Biochemist: The target is translation initiation factor SUI1 from Piroplasmida: MPLEFDITGVTDPFSHSGGSEKGRNNCSSNFVHIRNQQRNGRKSVTTVQGLQDTLDLKKVVRALKKEFSCNGTVISHPEYGPIIQLQGDKRHDVVNFLERENLCSSDQIRLHGA

The starting design is a 93-residue minibinder: QNYDAANVADNFSMAILEGYQEEENPEEGRRRREKIFLEILDYMSLDQLIELYKNMKDIYRYDKRFGIPPEVAKEMERLIEIVKRKIIERLNQ

Computed backbone of the complex, before any changes:
Amino acid sequence: MPLEFDITGVTDPFSHSGGSEKGRNNCSSNFVHIRNQQRNGRKSVTTVQGLQDTLDLKKVVRALKKEFSCNGTVISHPEYGPIIQLQGDKRHDVVNFLERENLCSSDQIRLHGA
Amino acid sequence: QNYDAANVADNFSMAILEGYQEEENPEEGRRRREKIFLEILDYMSLDQLIELYKNMKDIYRYDKRFGIPPEVAKEMERLIEIVKRKIIERLNQ
């Protein structure tokens, strides 16, 4: 059944593995997912999902916006929790920021493809 | 300066999302954004307005997948409707 897709959407862009059962994690092992997603025909956003609940994400976004000179916000997803959105493809910049500021360990970071 | 329709759409959708989260007076913030938006539309050609309309609808569709708050959705819909009315106005001269 690895080719099963829901009729309501081809893929969930925030699913860990496209909506499989592997989406459940133990509480002690959370990954930080960094993705680039097309929002309209010419513009994309970088999303950061899974940062620790103890972080003040509004403060993190404010620092990211200042450092990358871009717009950004935090959106609360009903299933996946808070997600940081940044204008443009800032995936590598975000990785560098998270590591430099020690906001998560490098082993937690999942930098998703093109 | 020349307004890029994709940039205008992206900037205003983000401003709405940020305003909802940061503003003490959401209605005043909404009205301020609408006023600025209307001023920008006056500088856009018909072709730019049509492109803006398309971009804003695409962004709205994307943002709704996040489960955005109803008040954010309503403001996005209002701005899209304003662009539609402006296009119709230009077509009727």
């Amino acid at each position: 059944m690895p080719l099963e897709f829901d009729i309501t959407g081809v893929t969930d862009p925030f699913s860990h593995s496209g909506g499989s059962e592997k989406g459940r994690n133990n509480c002690s092992s959370n990954f930080v997912h960094i993705r680039n997603q097309q929002r309209n025909g010419r513009k994309s956003v970088t999303t950061v999902q899974g940062l620790q609940d103890t972080l003040d994400l509004k403060k993190v976004v404010r620092a990211l916006k200042k450092e990358f000179s871009c717009n950004g916000t935090v959106i609360s997803h009903p299933e996946y929790g808070p997600i940081i959105q940044l204008q443009g493809d800032k995936r590598h910049d975000v990785v560098n920021f998270l590591e430099r500021e020690n906001l998560c360990s490098s082993d937690q970071i999942r930098l998703h493809g093109a | 300066q020349n307004y890029d329709a994709a940039n205008v759409a992206d900037n205003f959708s983000m401003a709405i999302l940020e305003g909802y989260q940061e503003e003490e007076n959401p209605e005043e913030g909404r009205r301020r954004r609408e006023k600025i938006f209307l001023e920008i539309l006056d500088y856009m050609s018909l072709d730019q307005l049509i492109e803006l309309y398309k971009n804003m609808k695409d962004i709205y569709r994307y943002d709704k997948r996040f489960g955005i708050p109803p008040e954010v959705a309503k403001e996005m819909e209002r701005l899209i409707e304003i662009v539609k009315r402006k296009i119709i106005e230009r077509l009727n001269q």

Where do they meet?

Structural biologist: Binder helices 1 and 3 lie against the target's strands and adjoining loops. The target offers basic R39, R42, K43 and K65, polar Q37, N40, N71 and T73, and hydrophobic V45, I75 and I83. All structures and outcomes here are computed, not measured.

Biochemist: What does the first trial, D4Y/D58S, do?

Structural biologist: Computed binding goes down, so the start remains the current lead. Binder D4, in a loop, forms a salt bridge with target R42, and D58 in helix 3 rests against target N40. The variant cannot be placed reliably, and the two edits' effects cannot be separated.

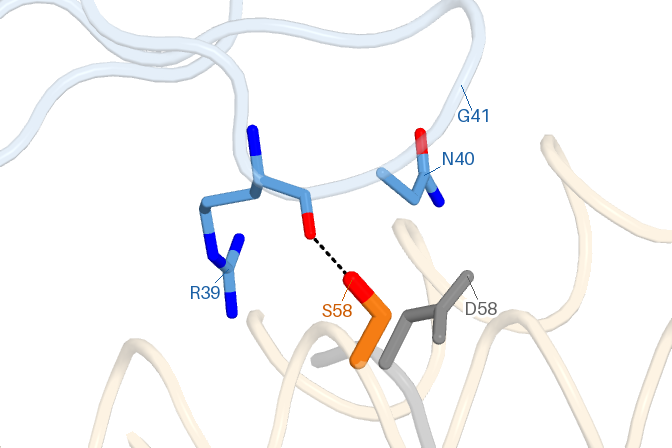
D58S beside target R39, N40 and G41, with the old side chain gray, the new one orange and target residues blue. The close-ups each come from a single predicted structure, whose polar contacts are dashed; the text counts only contacts that most of the models share.

Biochemist: And M14Q/R65V?

Structural biologist: Predicted affinity is lower. Binder M14 in helix 1 lies against target R39 and N71, while binder R65 only grazes the target. Making position 14 polar may cost packing, but there is no dependable pose to check.

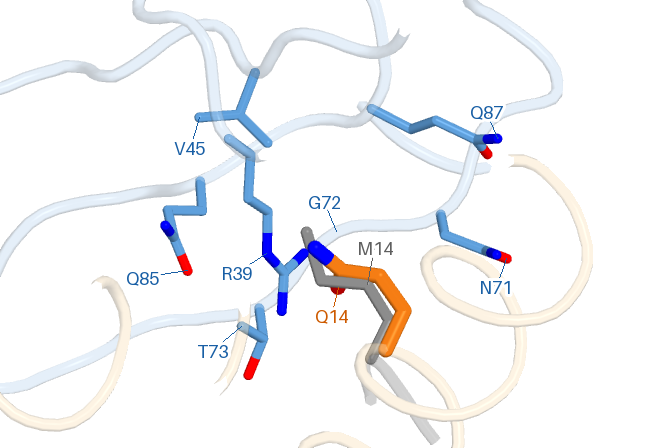
M14Q among target R39, N71, G72 and T73.

Biochemist: What about S13G/I59A?

Structural biologist: Computed binding goes up, making this the current lead. Binder position 13 loses its hydrogen bond to target R39, but A59 keeps the packing against target R39 and N40 and adds a backbone-to-backbone hydrogen bond with R39. Binder A6 and D10 gain backbone hydrogen bonds to that stretch too. Smaller side chains may let the helices settle closer, though neither edit can be credited alone.

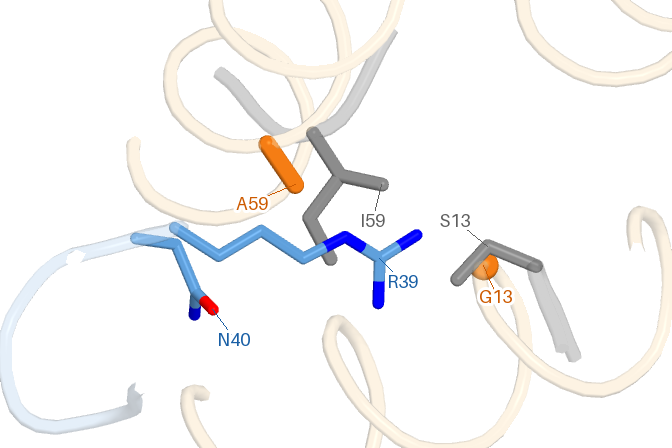
I59A and S13G with target R39 and N40.

Biochemist: How does Q21R/N55S compare?

Structural biologist: It is expected to reduce affinity greatly. In the current lead, binder Q21 brushes target K58, T73 and V74, and binder N55 hydrogen-bonds to target N40. No trustworthy pose emerges. Arginine might be repelled by K58, and serine might fall short of N40.

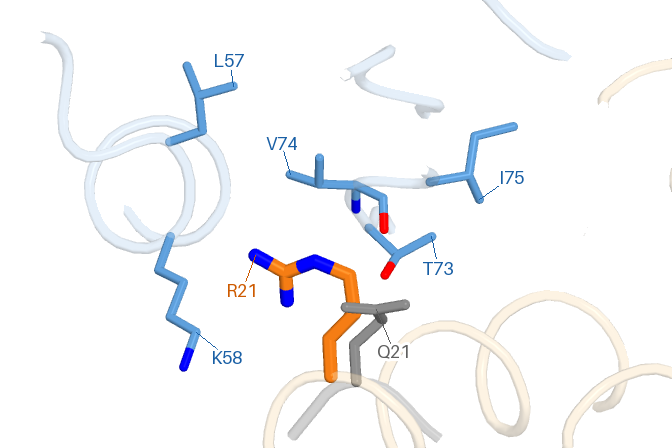
Q21R near target K58, T73 and V74.

Biochemist: What happens with F66M?

Structural biologist: Predicted affinity is higher, and the edit is kept. In helix 3, methionine retains phenylalanine's packing against target F14, I75 and I83, though not Q85. Binder Q21 regains a hydrogen bond to target T73, while binder A6 and N55 lose theirs to target N40. A flexible hydrophobic chain may fit this patch better than a rigid ring.

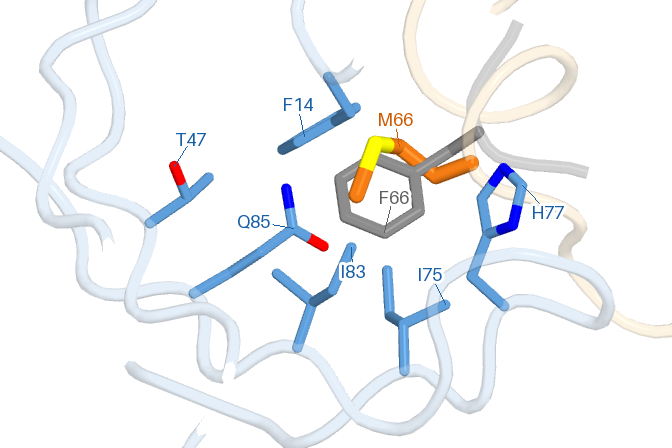
F66M with target F14, I75, I83 and Q85.

Biochemist: And R61P?

Structural biologist: Computed binding goes down sharply. Binder R61 has no lasting target contact, and the variant has no reliable pose. Proline lacks the backbone NH that a helix needs, so it probably distorts helix 3 beside several interface residues.

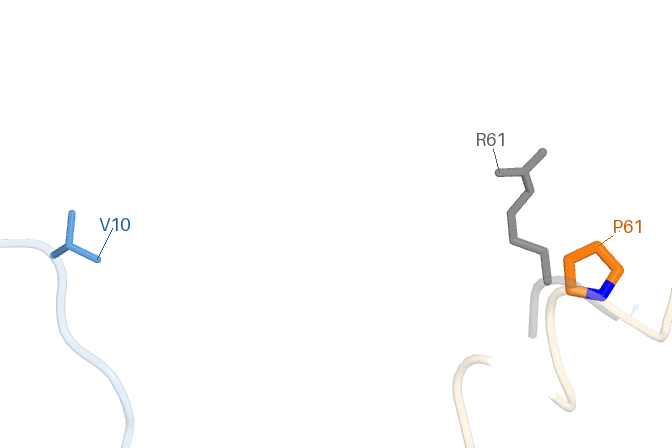
R61P with target V10.

Biochemist: What about Y62Q, next door?

Structural biologist: Predicted affinity is far lower. Binder Y62 hydrogen-bonds to target Q37 and Q85 and packs against Q37, R39 and V45. The variant's placement is uncertain. Glutamine can form hydrogen bonds, but presumably cannot replace the ring's reach and broad surface.

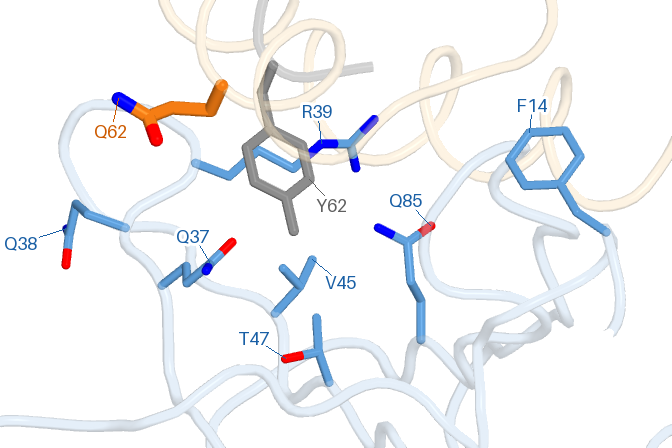
Y62Q among target Q37, R39, V45 and Q85.

Biochemist: How does M14V fare?

Structural biologist: Computed binding goes down a long way. Binder M14 now covers target N71 and G72, whereas valine reaches only N71. A short, branched side chain seems unable to span this surface, and it is also less favorable in a helix.

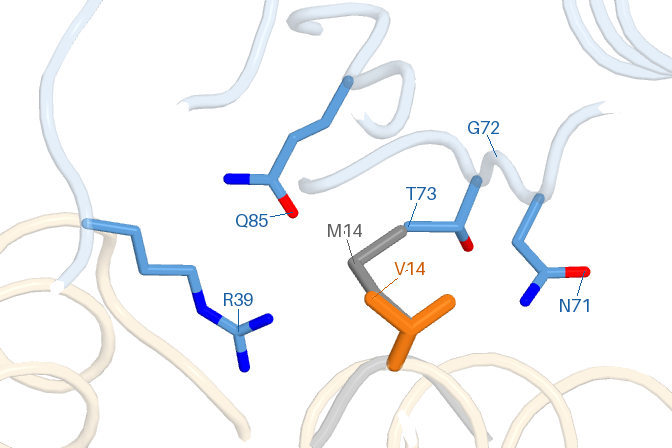
M14V facing target R39, N71, G72 and T73.

Biochemist: And Q21N?

Structural biologist: This edit is expected to enhance affinity and joins the current lead. From helix 1, both amides hydrogen-bond to target T73 and the backbone of V74, so the contacts don't explain the gain. Perhaps the shorter chain gives up less freedom on binding.

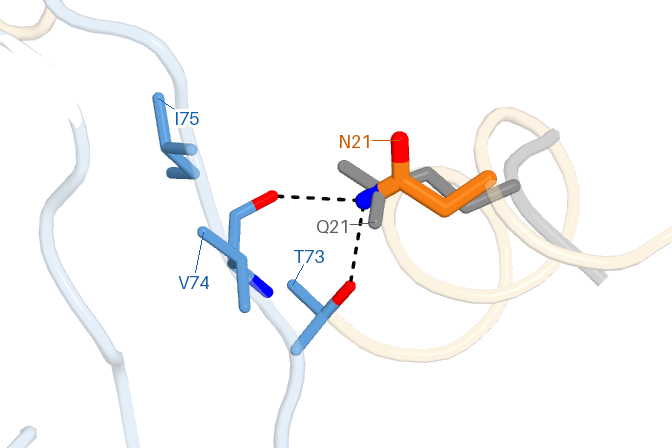
Q21N beside target T73, V74 and I75.

Biochemist: What does N7D do?

Structural biologist: Computed binding goes up, and the edit carries forward. In helix 1, N7 hydrogen-bonds to target K43; D7 packs against that lysine and forms a salt bridge. Adding a negative charge with little change in shape plausibly suits this basic spot. Binder A59 also picks up packing against target N40.

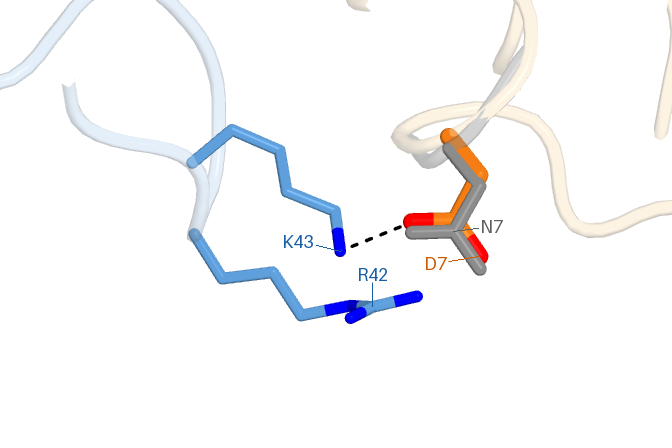
N7D with target R42 and K43.

Biochemist: What about D4W/E18Q?

Structural biologist: Predicted affinity is much lower. Binder W4 finds no stable contact to replace the salt bridge to target R42. In helix 1, Q18 keeps glutamate's contacts with target N71 and G72, but the salt bridge to target K65 becomes a hydrogen bond. Binder A59 loses its packing against target N40. Removing both charge pairs is a likely cause, with each edit's share unknown.

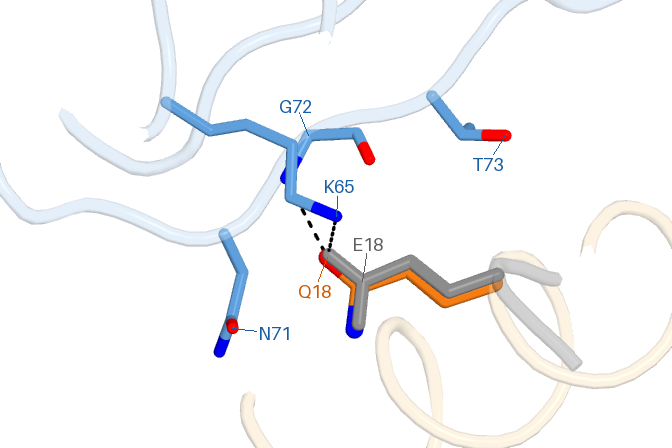
E18Q near target K65, N71, G72 and T73.

Biochemist: And D10S/R61K?

Structural biologist: Together they are expected to enhance affinity, and both are kept. Binder S10 retains the backbone hydrogen bond to target R39 and the packing against K43, but gives up aspartate's salt bridge to R39 and hydrogen bond to target Q87. Neither residue at binder position 61 touches the target consistently. The contacts don't account for the gain, and neither edit is tested alone.

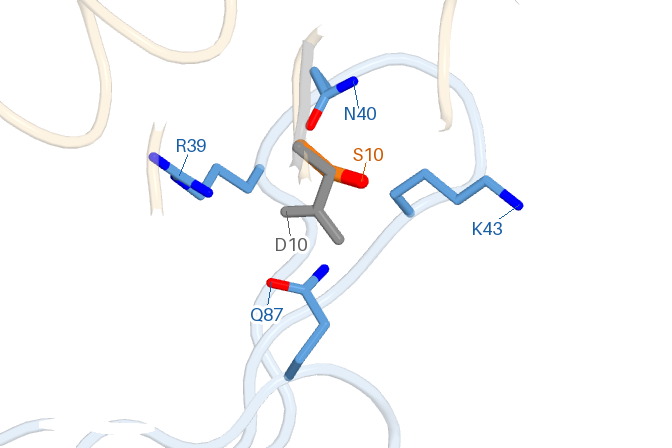
D10S among target R39, N40, K43 and Q87.

Biochemist: What does N55S do by itself?

Structural biologist: Computed binding goes down. In the current lead, N55 in helix 3 hydrogen-bonds to target N40 and the backbone of G41. Serine only skims N40, apparently too short to hold this turn.

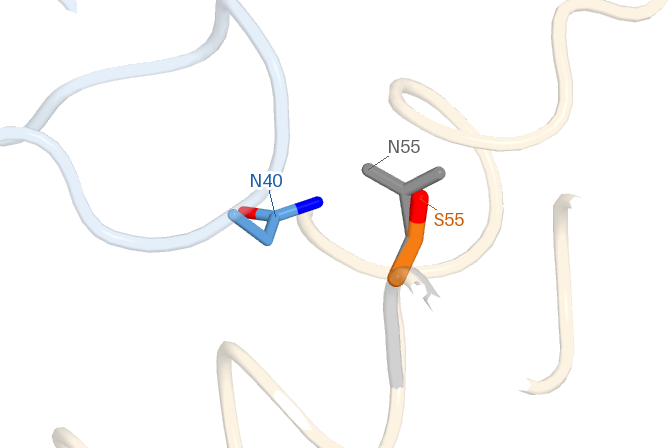
N55S beside target N40, with the old binder laid onto the new pose.

Biochemist: And D58N?

Structural biologist: Predicted affinity is lower. Both side chains rest against target N40, and binder N55 even gains packing there, so the contacts offer no explanation. Aspartate's charge may help at a distance, given the target's basic residues nearby.

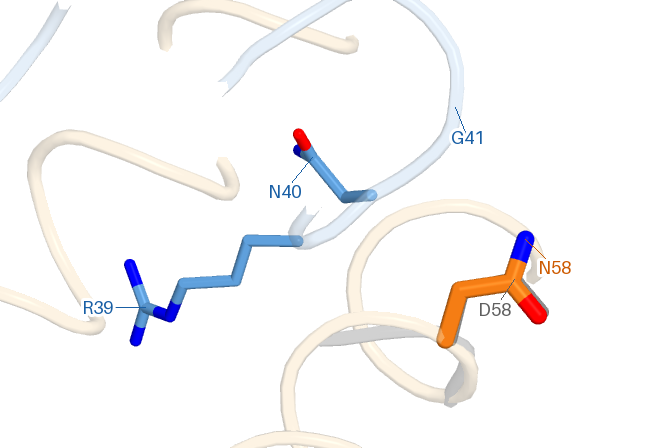
D58N with target R39, N40 and G41.

Biochemist: How about Y62E?

Structural biologist: It is expected to reduce affinity severely. The ring and hydroxyl that engage target Q37, R39, V45 and Q85 are gone, and no convincing pose results. As with glutamine, the missing aromatic surface seems to matter, and a negative charge near R39 does not compensate.

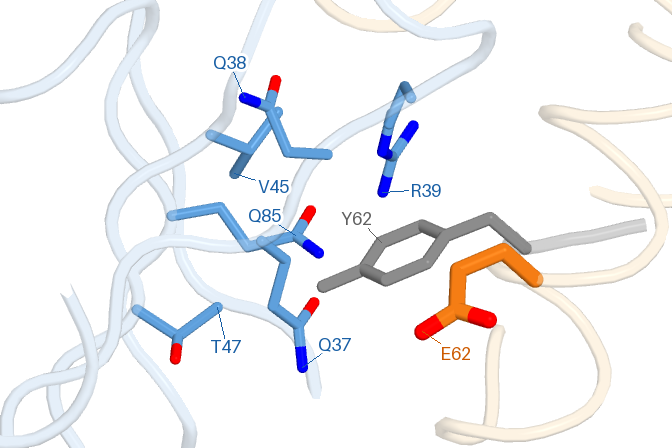
Y62E among target Q37, R39, V45 and Q85.

Biochemist: And M66S?

Structural biologist: Computed binding goes down steeply. Binder M66 now nestles against target I75, H77 and I83, while serine contacts only target F14. A small polar group probably leaves the hydrophobic patch uncovered.

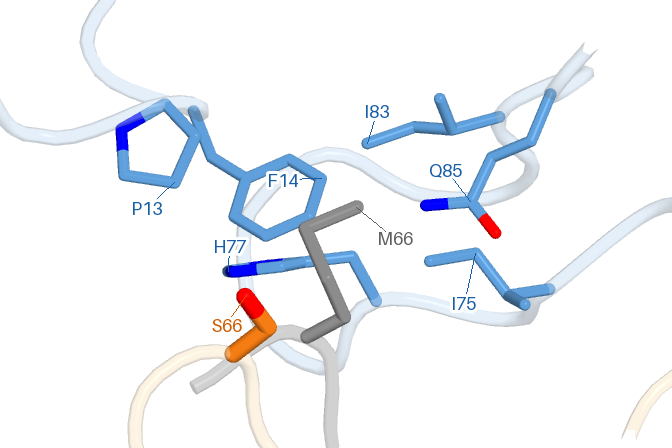
M66S with target F14, I75, H77 and I83.

Biochemist: Which design comes out best overall?

Structural biologist: The one carrying N7D/D10S/S13G/Q21N/I59A/R61K/F66M: QNYDAADVASNFGMAILEGYNEEENPEEGRRRREKIFLEILDYMSLDQLIELYKNMKDAYKYDKRMGIPPEVAKEMERLIEIVKRKIIERLNQ

Its predicted affinity is far higher than the start's, and its interface is modelled with confidence.

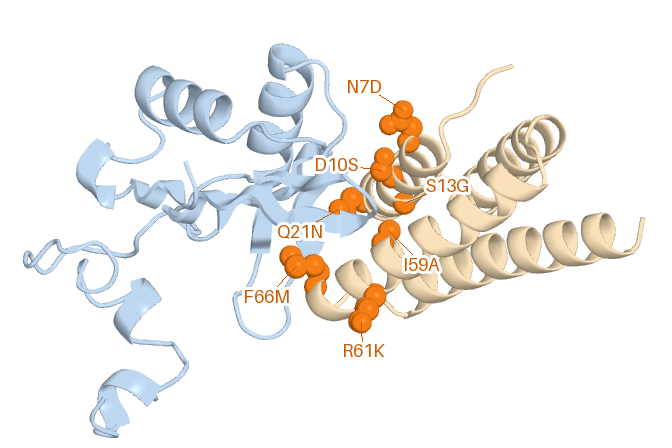
The whole final complex, target pale blue and binder pale orange, with side chains that differ from the start as orange spheres.

Biochemist: So what does this target want from a binder?

Structural biologist: The predictions favor substantial packing at three binder positions: tyrosine at 62 against target Q37, R39 and V45, a long methionine at 14 across target N71 and G72, and a flexible hydrophobic residue at 66 over target I75 and I83.

Around these, they favor acids facing the target's bases, with binder D7 at target K43, E18 and E22 at target K65, and D63 at target R39. Aspartate is also preferred at 58, though the salt bridge from position 10 appears dispensable. Asparagines at binder 21 and 55 supply hydrogen bonds, including to the target's backbone, and small residues at 13 and 59 are favored as a pair beside target R39.

They disfavor proline within helix 3, swapping the ring at 62 for a flexible polar chain, shortening 14, 55 or 66, and removing the acids at 4 and 18 together.